# Editing a minibinder against a bacterial cupin domain

A histidine on a strand of the target, a bacterial cupin domain-containing protein, marks this binding site. Valines, tyrosines and a glutamate lie around it, and a lysine-rich stretch runs nearby. The binder is a helical miniprotein of 76 residues.

Target sequence: MKIKTLYLKNLKKYKKFLKRDVDAIRYSSGIVVLKKGESVGEHKTEGVEEIVVVLEGEATVVIEGKKYKRLKAPSVAYIPPNVVHNVVNNSSKILKYIYITTKV

Starting binder sequence: NEDDFEEETKRDLKEAIRKFLKTAKPGSPDDLLKAFIRKQAREDTGSSYEFLYLAQNRGEAFRQLFIRLLREVEGE

Folding the sequences together gives this model.
Amino acid sequence: MKIKTLYLKNLKKYKKFLKRDVDAIRYSSGIVVLKKGESVGEHKTEGVEEIVVVLEGEATVVIEGKKYKRLKAPSVAYIPPNVVHNVVNNSSKILKYIYITTKV
Amino acid sequence: NEDDFEEETKRDLKEAIRKFLKTAKPGSPDDLLKAFIRKQAREDTGSSYEFLYLAQNRGEAFRQLFIRLLREVEGE
């Protein structure tokens, strides 16, 4: 495993940062860039837990198909294991956030 | 096959398809894509987030890549 760094300035699209079992032991991570109306897609924290760090814009976190919280940058959210969720950009600004999932 | 996907993404996707096919039900390429994405949405394999993002936001381009790599794996 090596020290890895990534500058986030001027990112225009998704960028993978850490692959579990390749770059890190337990973490998977990347930077997501969403335009107005886009989402990462509904998914479940199965066998992992997740941190979302909002760097720019505003994220709508949807839990089990219902709007949970709007998170303006700078902010962080924790999503426990076994939760179906989505991250949606319902705002007019570009949304940039880091996801970090860790194997449980 | 010219696309703007990163080479690492294509390698990771091909490996993920190879693993997926070990337990997948037979079906059309589109049936297999749907099943693949459902599995990625429920499992975090280190690249699952990327595949979900690409399927959601690069739809047709990702579909074409998936089908191409599926055929490559099936021809092994």

All structures and binding outcomes here are computer predictions, not measurements. Each step edits the working design, the best binder so far.

## Helices 1 and 2 and the target's basic stretch

In step 1, our model estimates that A41D+R42L diminishes binding. In helix 2, binder Ala41 rests against target His43 and shares a backbone hydrogen bond with target Lys44. Aspartate keeps both partners, and position 42 only grazes the target before and after. Binder Tyr49 loses its hydrogen bond to target Glu50, but neither edit can be blamed alone.

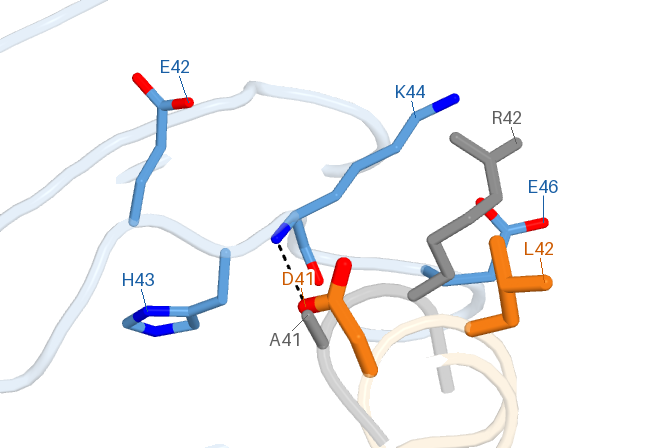
A41D+R42L near target His43, Lys44 and Glu46, with old side chains gray, new ones orange and target residues blue. Throughout, dashed lines are the polar contacts of just the one model drawn; a bond that most other predictions lack is treated as absent in the text.

Computed for step 2, D12S+L52A: much weaker binding. Binder Asp12, in helix 1, forms salt bridges with target Lys16 and Lys19, while binder Leu52, in helix 3, lies against target His43. The variant cannot be placed reliably, perhaps because it sheds charge pairing and nonpolar surface together.

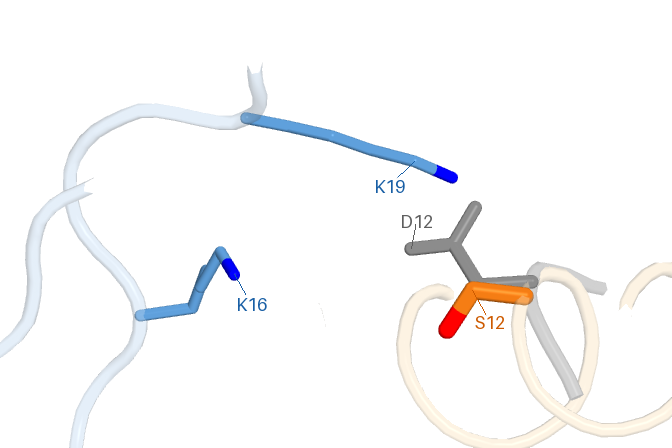
D12S beside target Lys16 and Lys19.

Modeling suggests that, upon D44T in step 3, the binder loses affinity. Its loop residue Asp44 holds target Arg20 by a salt bridge and a backbone hydrogen bond, touches target Val48 and hydrogen-bonds to target Thr101. Neutral, branched threonine makes only glancing contacts, which probably explains the loss.

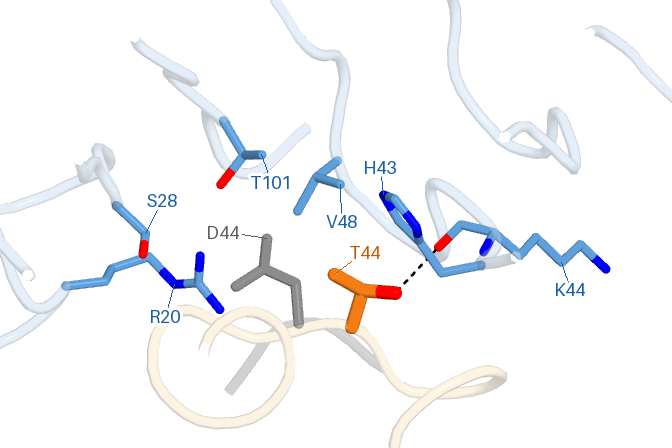
D44T among target Arg20, Val48 and Thr101.

Carrying A41D+E50D in step 4, the binder is predicted to bind far worse than the working design. The binder's own Glu50, in helix 3, lies against target Tyr14 and pairs with target Lys16. Aspartate may be too short to do the same, but no dependable structure emerges, and A41D could share the blame.

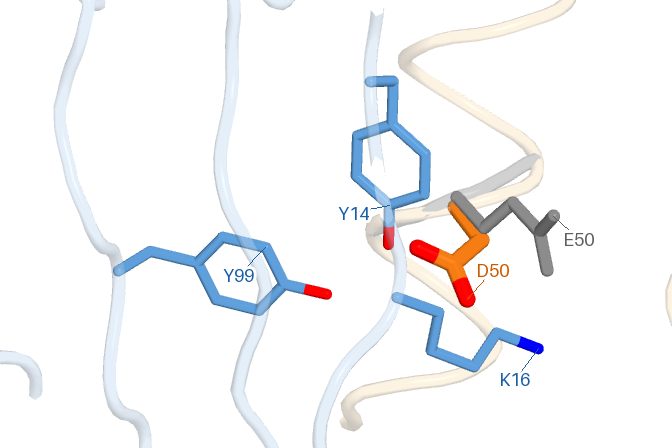
E50D, laid onto the earlier design's pose, near target Tyr14, Lys16 and Tyr99.

Step 5 is D12N; relative to the working design, predicted binding deteriorates. The amide keeps aspartate's size but trades the salt bridges to target Lys16 and Lys19 for a hydrogen bond to the latter. Binder Glu50 also lets go of target Lys16. The charge at position 12 therefore seems to matter.

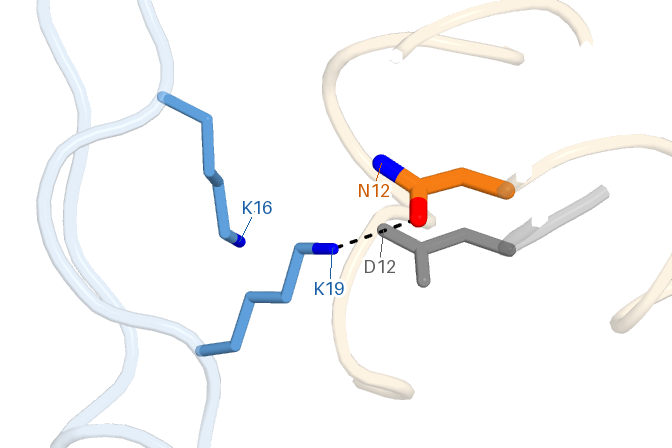
D12N beside target Lys16 and Lys19.

## Helix 3 across the strands

Assessed in step 6 with E50L, the binder is expected to underperform the working design. Leucine still covers target Tyr14 but cannot pair with target Lys16, which also loses its salt bridge to binder Asp12. Nonpolar contact apparently replaces only part of what glutamate does.

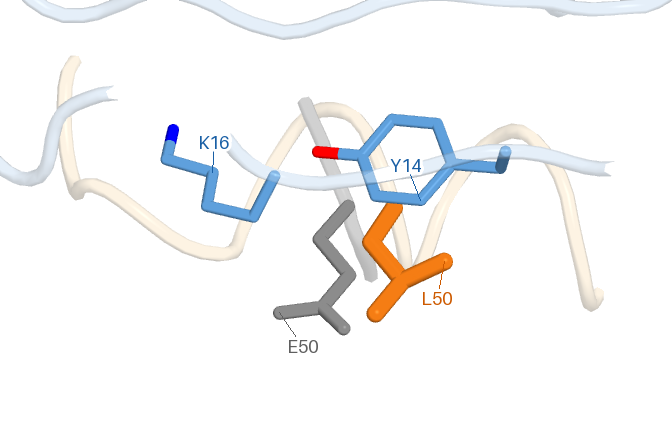
E50L beside target Tyr14 and Lys16.

In step 7, our model estimates that E50A sharply diminishes binding. Alanine likewise touches target Tyr14 and forfeits target Lys16, and binder Tyr49 loses its hydrogen bond to target Tyr97. The larger penalty than with leucine suggests that side-chain size counts as well as charge.

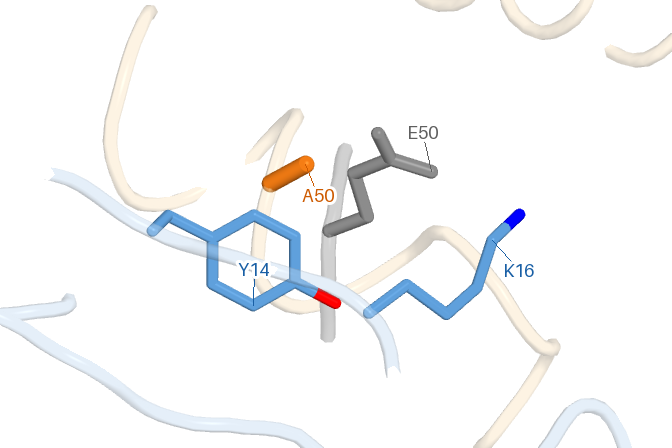
E50A beside target Tyr14 and Lys16.

Computed for step 8, E8K+N57V: essentially unaltered binding. In helix 1, binder Lys8 faces target Lys19 with like charge where glutamate made a salt bridge. In helix 3, binder Val57 gives up a hydrogen bond to the backbone of target Ser39 and leans on target Glu38, while binder Gln56 picks up that serine. These positions may be tolerant, or the effects may cancel. The starting binder remains the working design.

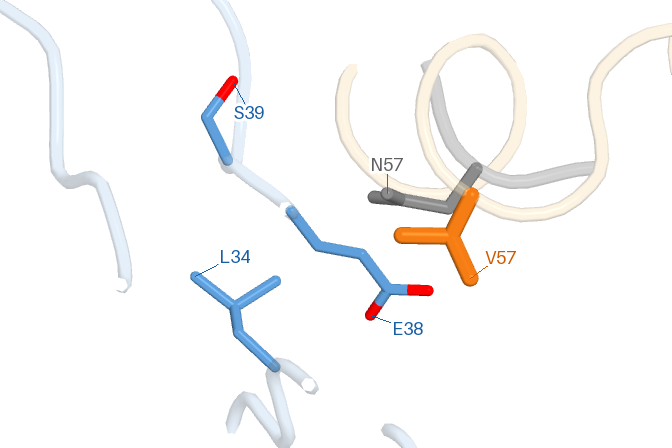
N57V near target Leu34, Glu38 and Ser39.

Modeling suggests that, upon Y49R in step 9, the binder gains affinity. Its Tyr49 sits among target Val32, Val40, His43 and Tyr99, hydrogen-bonding to target Glu50 and Tyr97. Arginine keeps most of that packing, hydrogen-bonds to the histidine and forms a salt bridge with target Glu50. A long stem with a positive tip plausibly suits a largely nonpolar pocket that holds an acid. Y49R is carried forward.

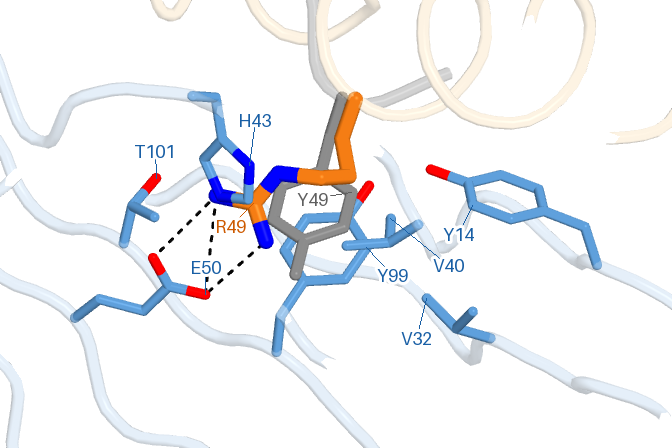
Y49R among target Val40, His43, Glu50 and Tyr99.

## The histidine pocket and the adjoining binder loop

Carrying G46D+R49L in step 10, the binder is predicted to bind worse than the working design. In the loop, binder Asp46 engages target Lys19, Arg20 and Ser28, which glycine only skims, while binder Asp44 releases that arginine. Binder Leu49 keeps nonpolar contact in the pocket but cannot pair with target Glu50, a likely cause that this double edit does not isolate.

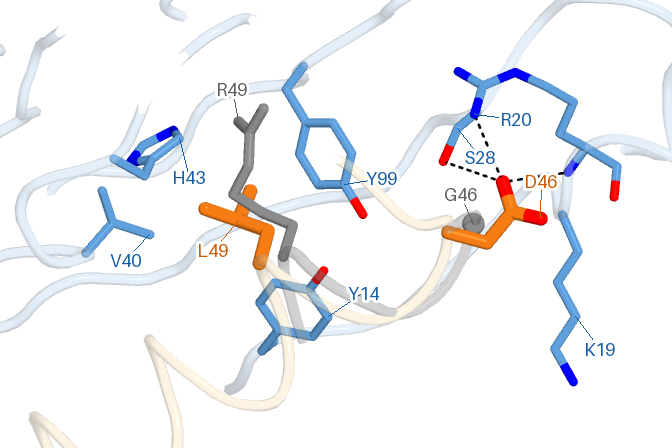
G46D+R49L with target Lys19, Arg20, Ser28, His43 and Tyr99.

Step 11 is R49Y+E74K; relative to the working design, computed binding deteriorates. Binder Tyr49 recovers its hydrogen bonds at the cost of the salt bridge to target Glu50. Position 74, in helix 4, has no lasting contact with the target, so the reversal at 49 is the likelier cause.

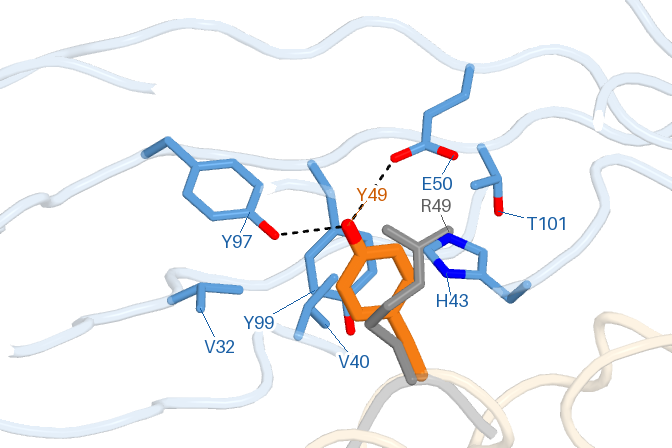
R49Y among target Val32, His43, Glu50, Tyr97 and Tyr99.

Assessed in step 12 with S47N, the binder is expected to perform like the working design. Serine and asparagine both hydrogen-bond to target Lys16 from this loop position, so either small polar group seems to serve. The edit is not kept.

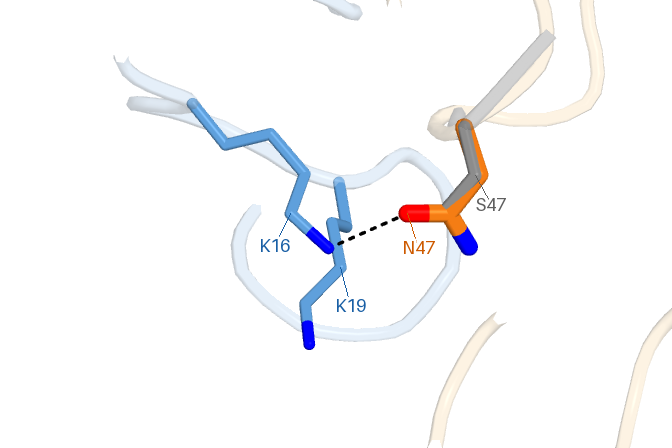
S47N beside target Lys16 and Lys19.

In step 13, our model estimates that R42E+E50K greatly diminishes binding. Each charge reversal removes a salt bridge, from binder position 42 to target Glu46 and from binder position 50 to target Lys16. Binder Asp12 and Ser47 also lose that lysine, suggesting that a nearby positive charge unsettles its whole network.

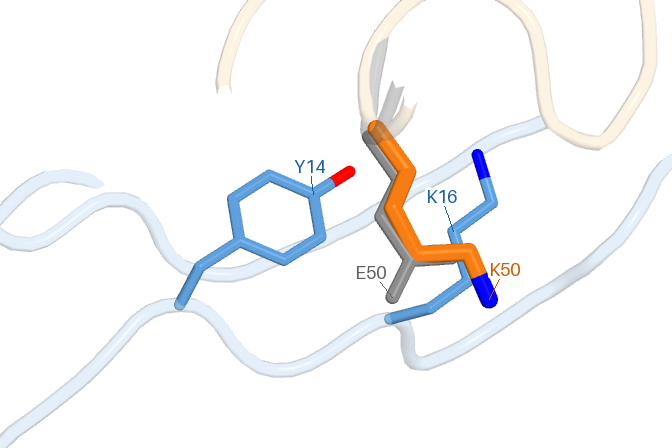
E50K beside target Tyr14 and Lys16.

Computed for step 14, F5V+G46N: tighter binding. Binder Asn46 settles against target Lys19 and Arg20, hydrogen-bonding to the arginine's backbone and to target Ser28. Binder Asp44 loses that arginine, much as in step 10. Position 5, in the opening loop, makes no stable contact either way, though binder Asp4 gains a backbone hydrogen bond to target Lys13. The contacts point toward G46N, but neither edit is tested alone. Both are carried forward.

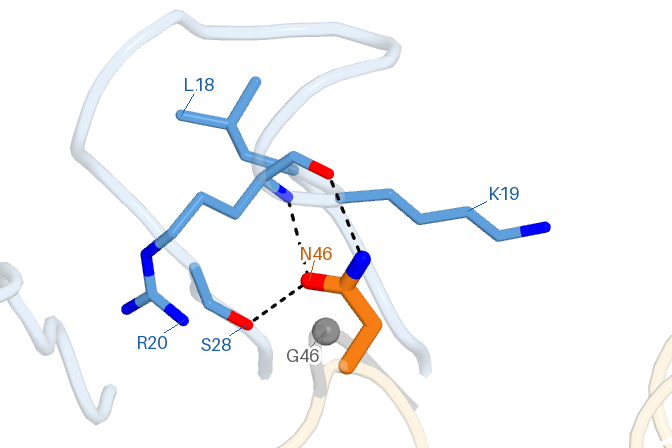
G46N among target Leu18, Lys19, Arg20 and Ser28.

## The periphery, the loop and the pocket

Carrying E60R in step 15, the binder is predicted to bind like the working design. Neither side chain at this helix 4 position holds the target, which may explain why a charge reversal is tolerated. The edit is not kept.

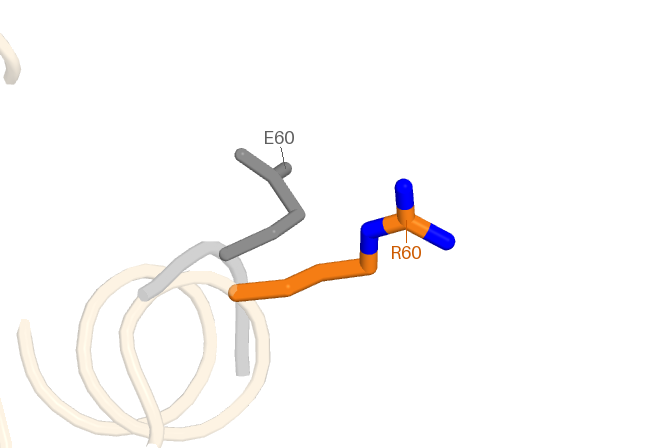
E60R, with no target residue close enough to draw.

Step 16 is K14R+G75A; relative to the working design, modeled binding deteriorates sharply. These positions, in helices 1 and 4, have no persistent target contact before or after. Binder Asn46 and Ser47 lose hydrogen bonds to target Ser28 and Lys16, respectively, but others form elsewhere. The contacts do not explain so large a loss.

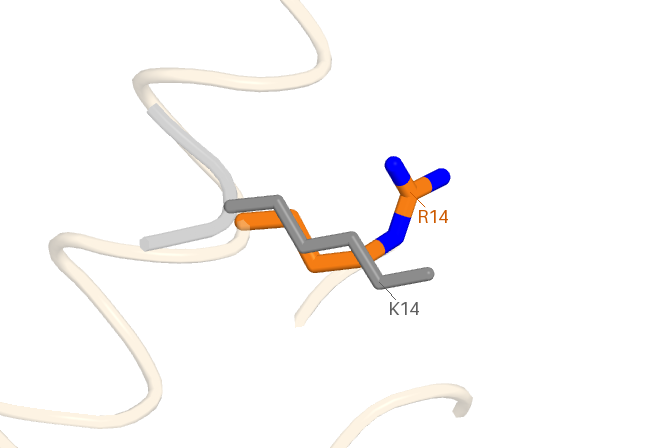
K14R, with no target residue close enough to draw.

Assessed in step 17 with S47N+R58L, the binder is expected to underperform the working design. Binder Asn47 again keeps the bond to target Lys16, whereas leucine removes the salt bridge from binder Arg58, in helix 3, to target Glu38. Since S47N alone is neutral in an earlier design, R58L is the probable cause.

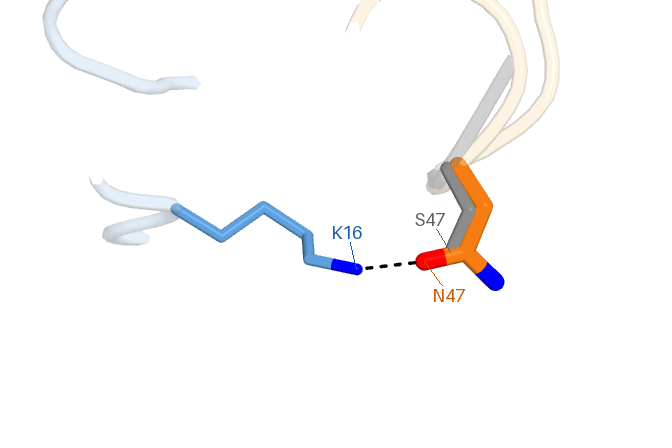
S47N beside target Lys16.

In step 18, our model estimates that R42A+R49Y greatly diminishes binding. Position 42 only brushes the target here, while tyrosine again sacrifices the salt bridge to target Glu50. Binder Glu6 and Asp12 also lose bridges to target Lys15 and Lys16, respectively. Binder Asp44 regains target Arg20, apparently too little to compensate. R42A may contribute to the loss.

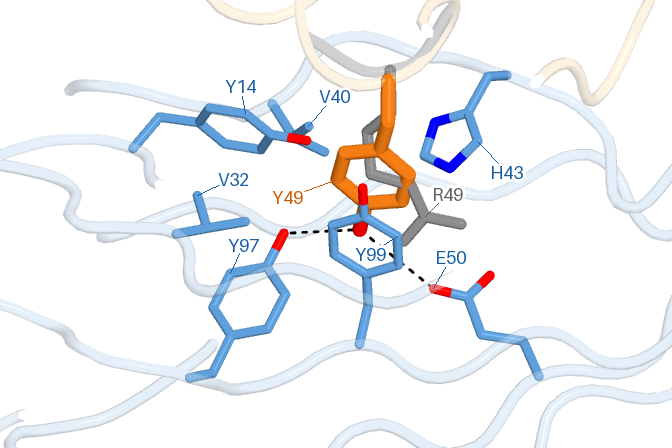
R49Y among target Tyr14, His43, Glu50, Tyr97 and Tyr99.

## The whole interface

The best design carries F5V+G46N+Y49R. It is predicted to bind far better than the start, with a confidently modeled interface.

Final binder sequence: NEDDVEEETKRDLKEAIRKFLKTAKPGSPDDLLKAFIRKQAREDTNSSREFLYLAQNRGEAFRQLFIRLLREVEGE

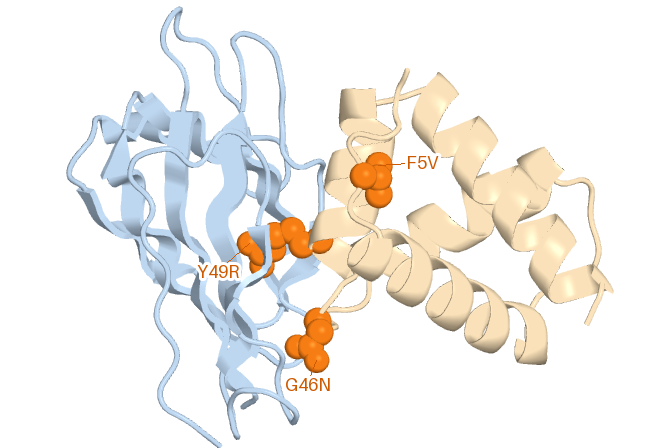
The final complex, with the target pale blue, the binder pale orange and the side chains changed by F5V+G46N+Y49R as orange spheres.

The predictions favor arginine at binder position 49, lying against target His43 and pairing with target Glu50. They favor acids facing the target's lysines: aspartate at binder position 12, and glutamate at 50, which also covers target Tyr14. In the binder's loop they favor aspartate over threonine at 44, accept serine or asparagine at 47, and support asparagine at 46, tested only with valine at 5. Paired edits also suggest keeping binder Leu52 against target His43 and binder Arg58 opposite target Glu38.

They disfavor tyrosine, and probably leucine, at binder position 49, along with removing or reversing the negative charges around target Lys16. Even conservative edits away from the interface need checking, since one such pair brings a large predicted loss.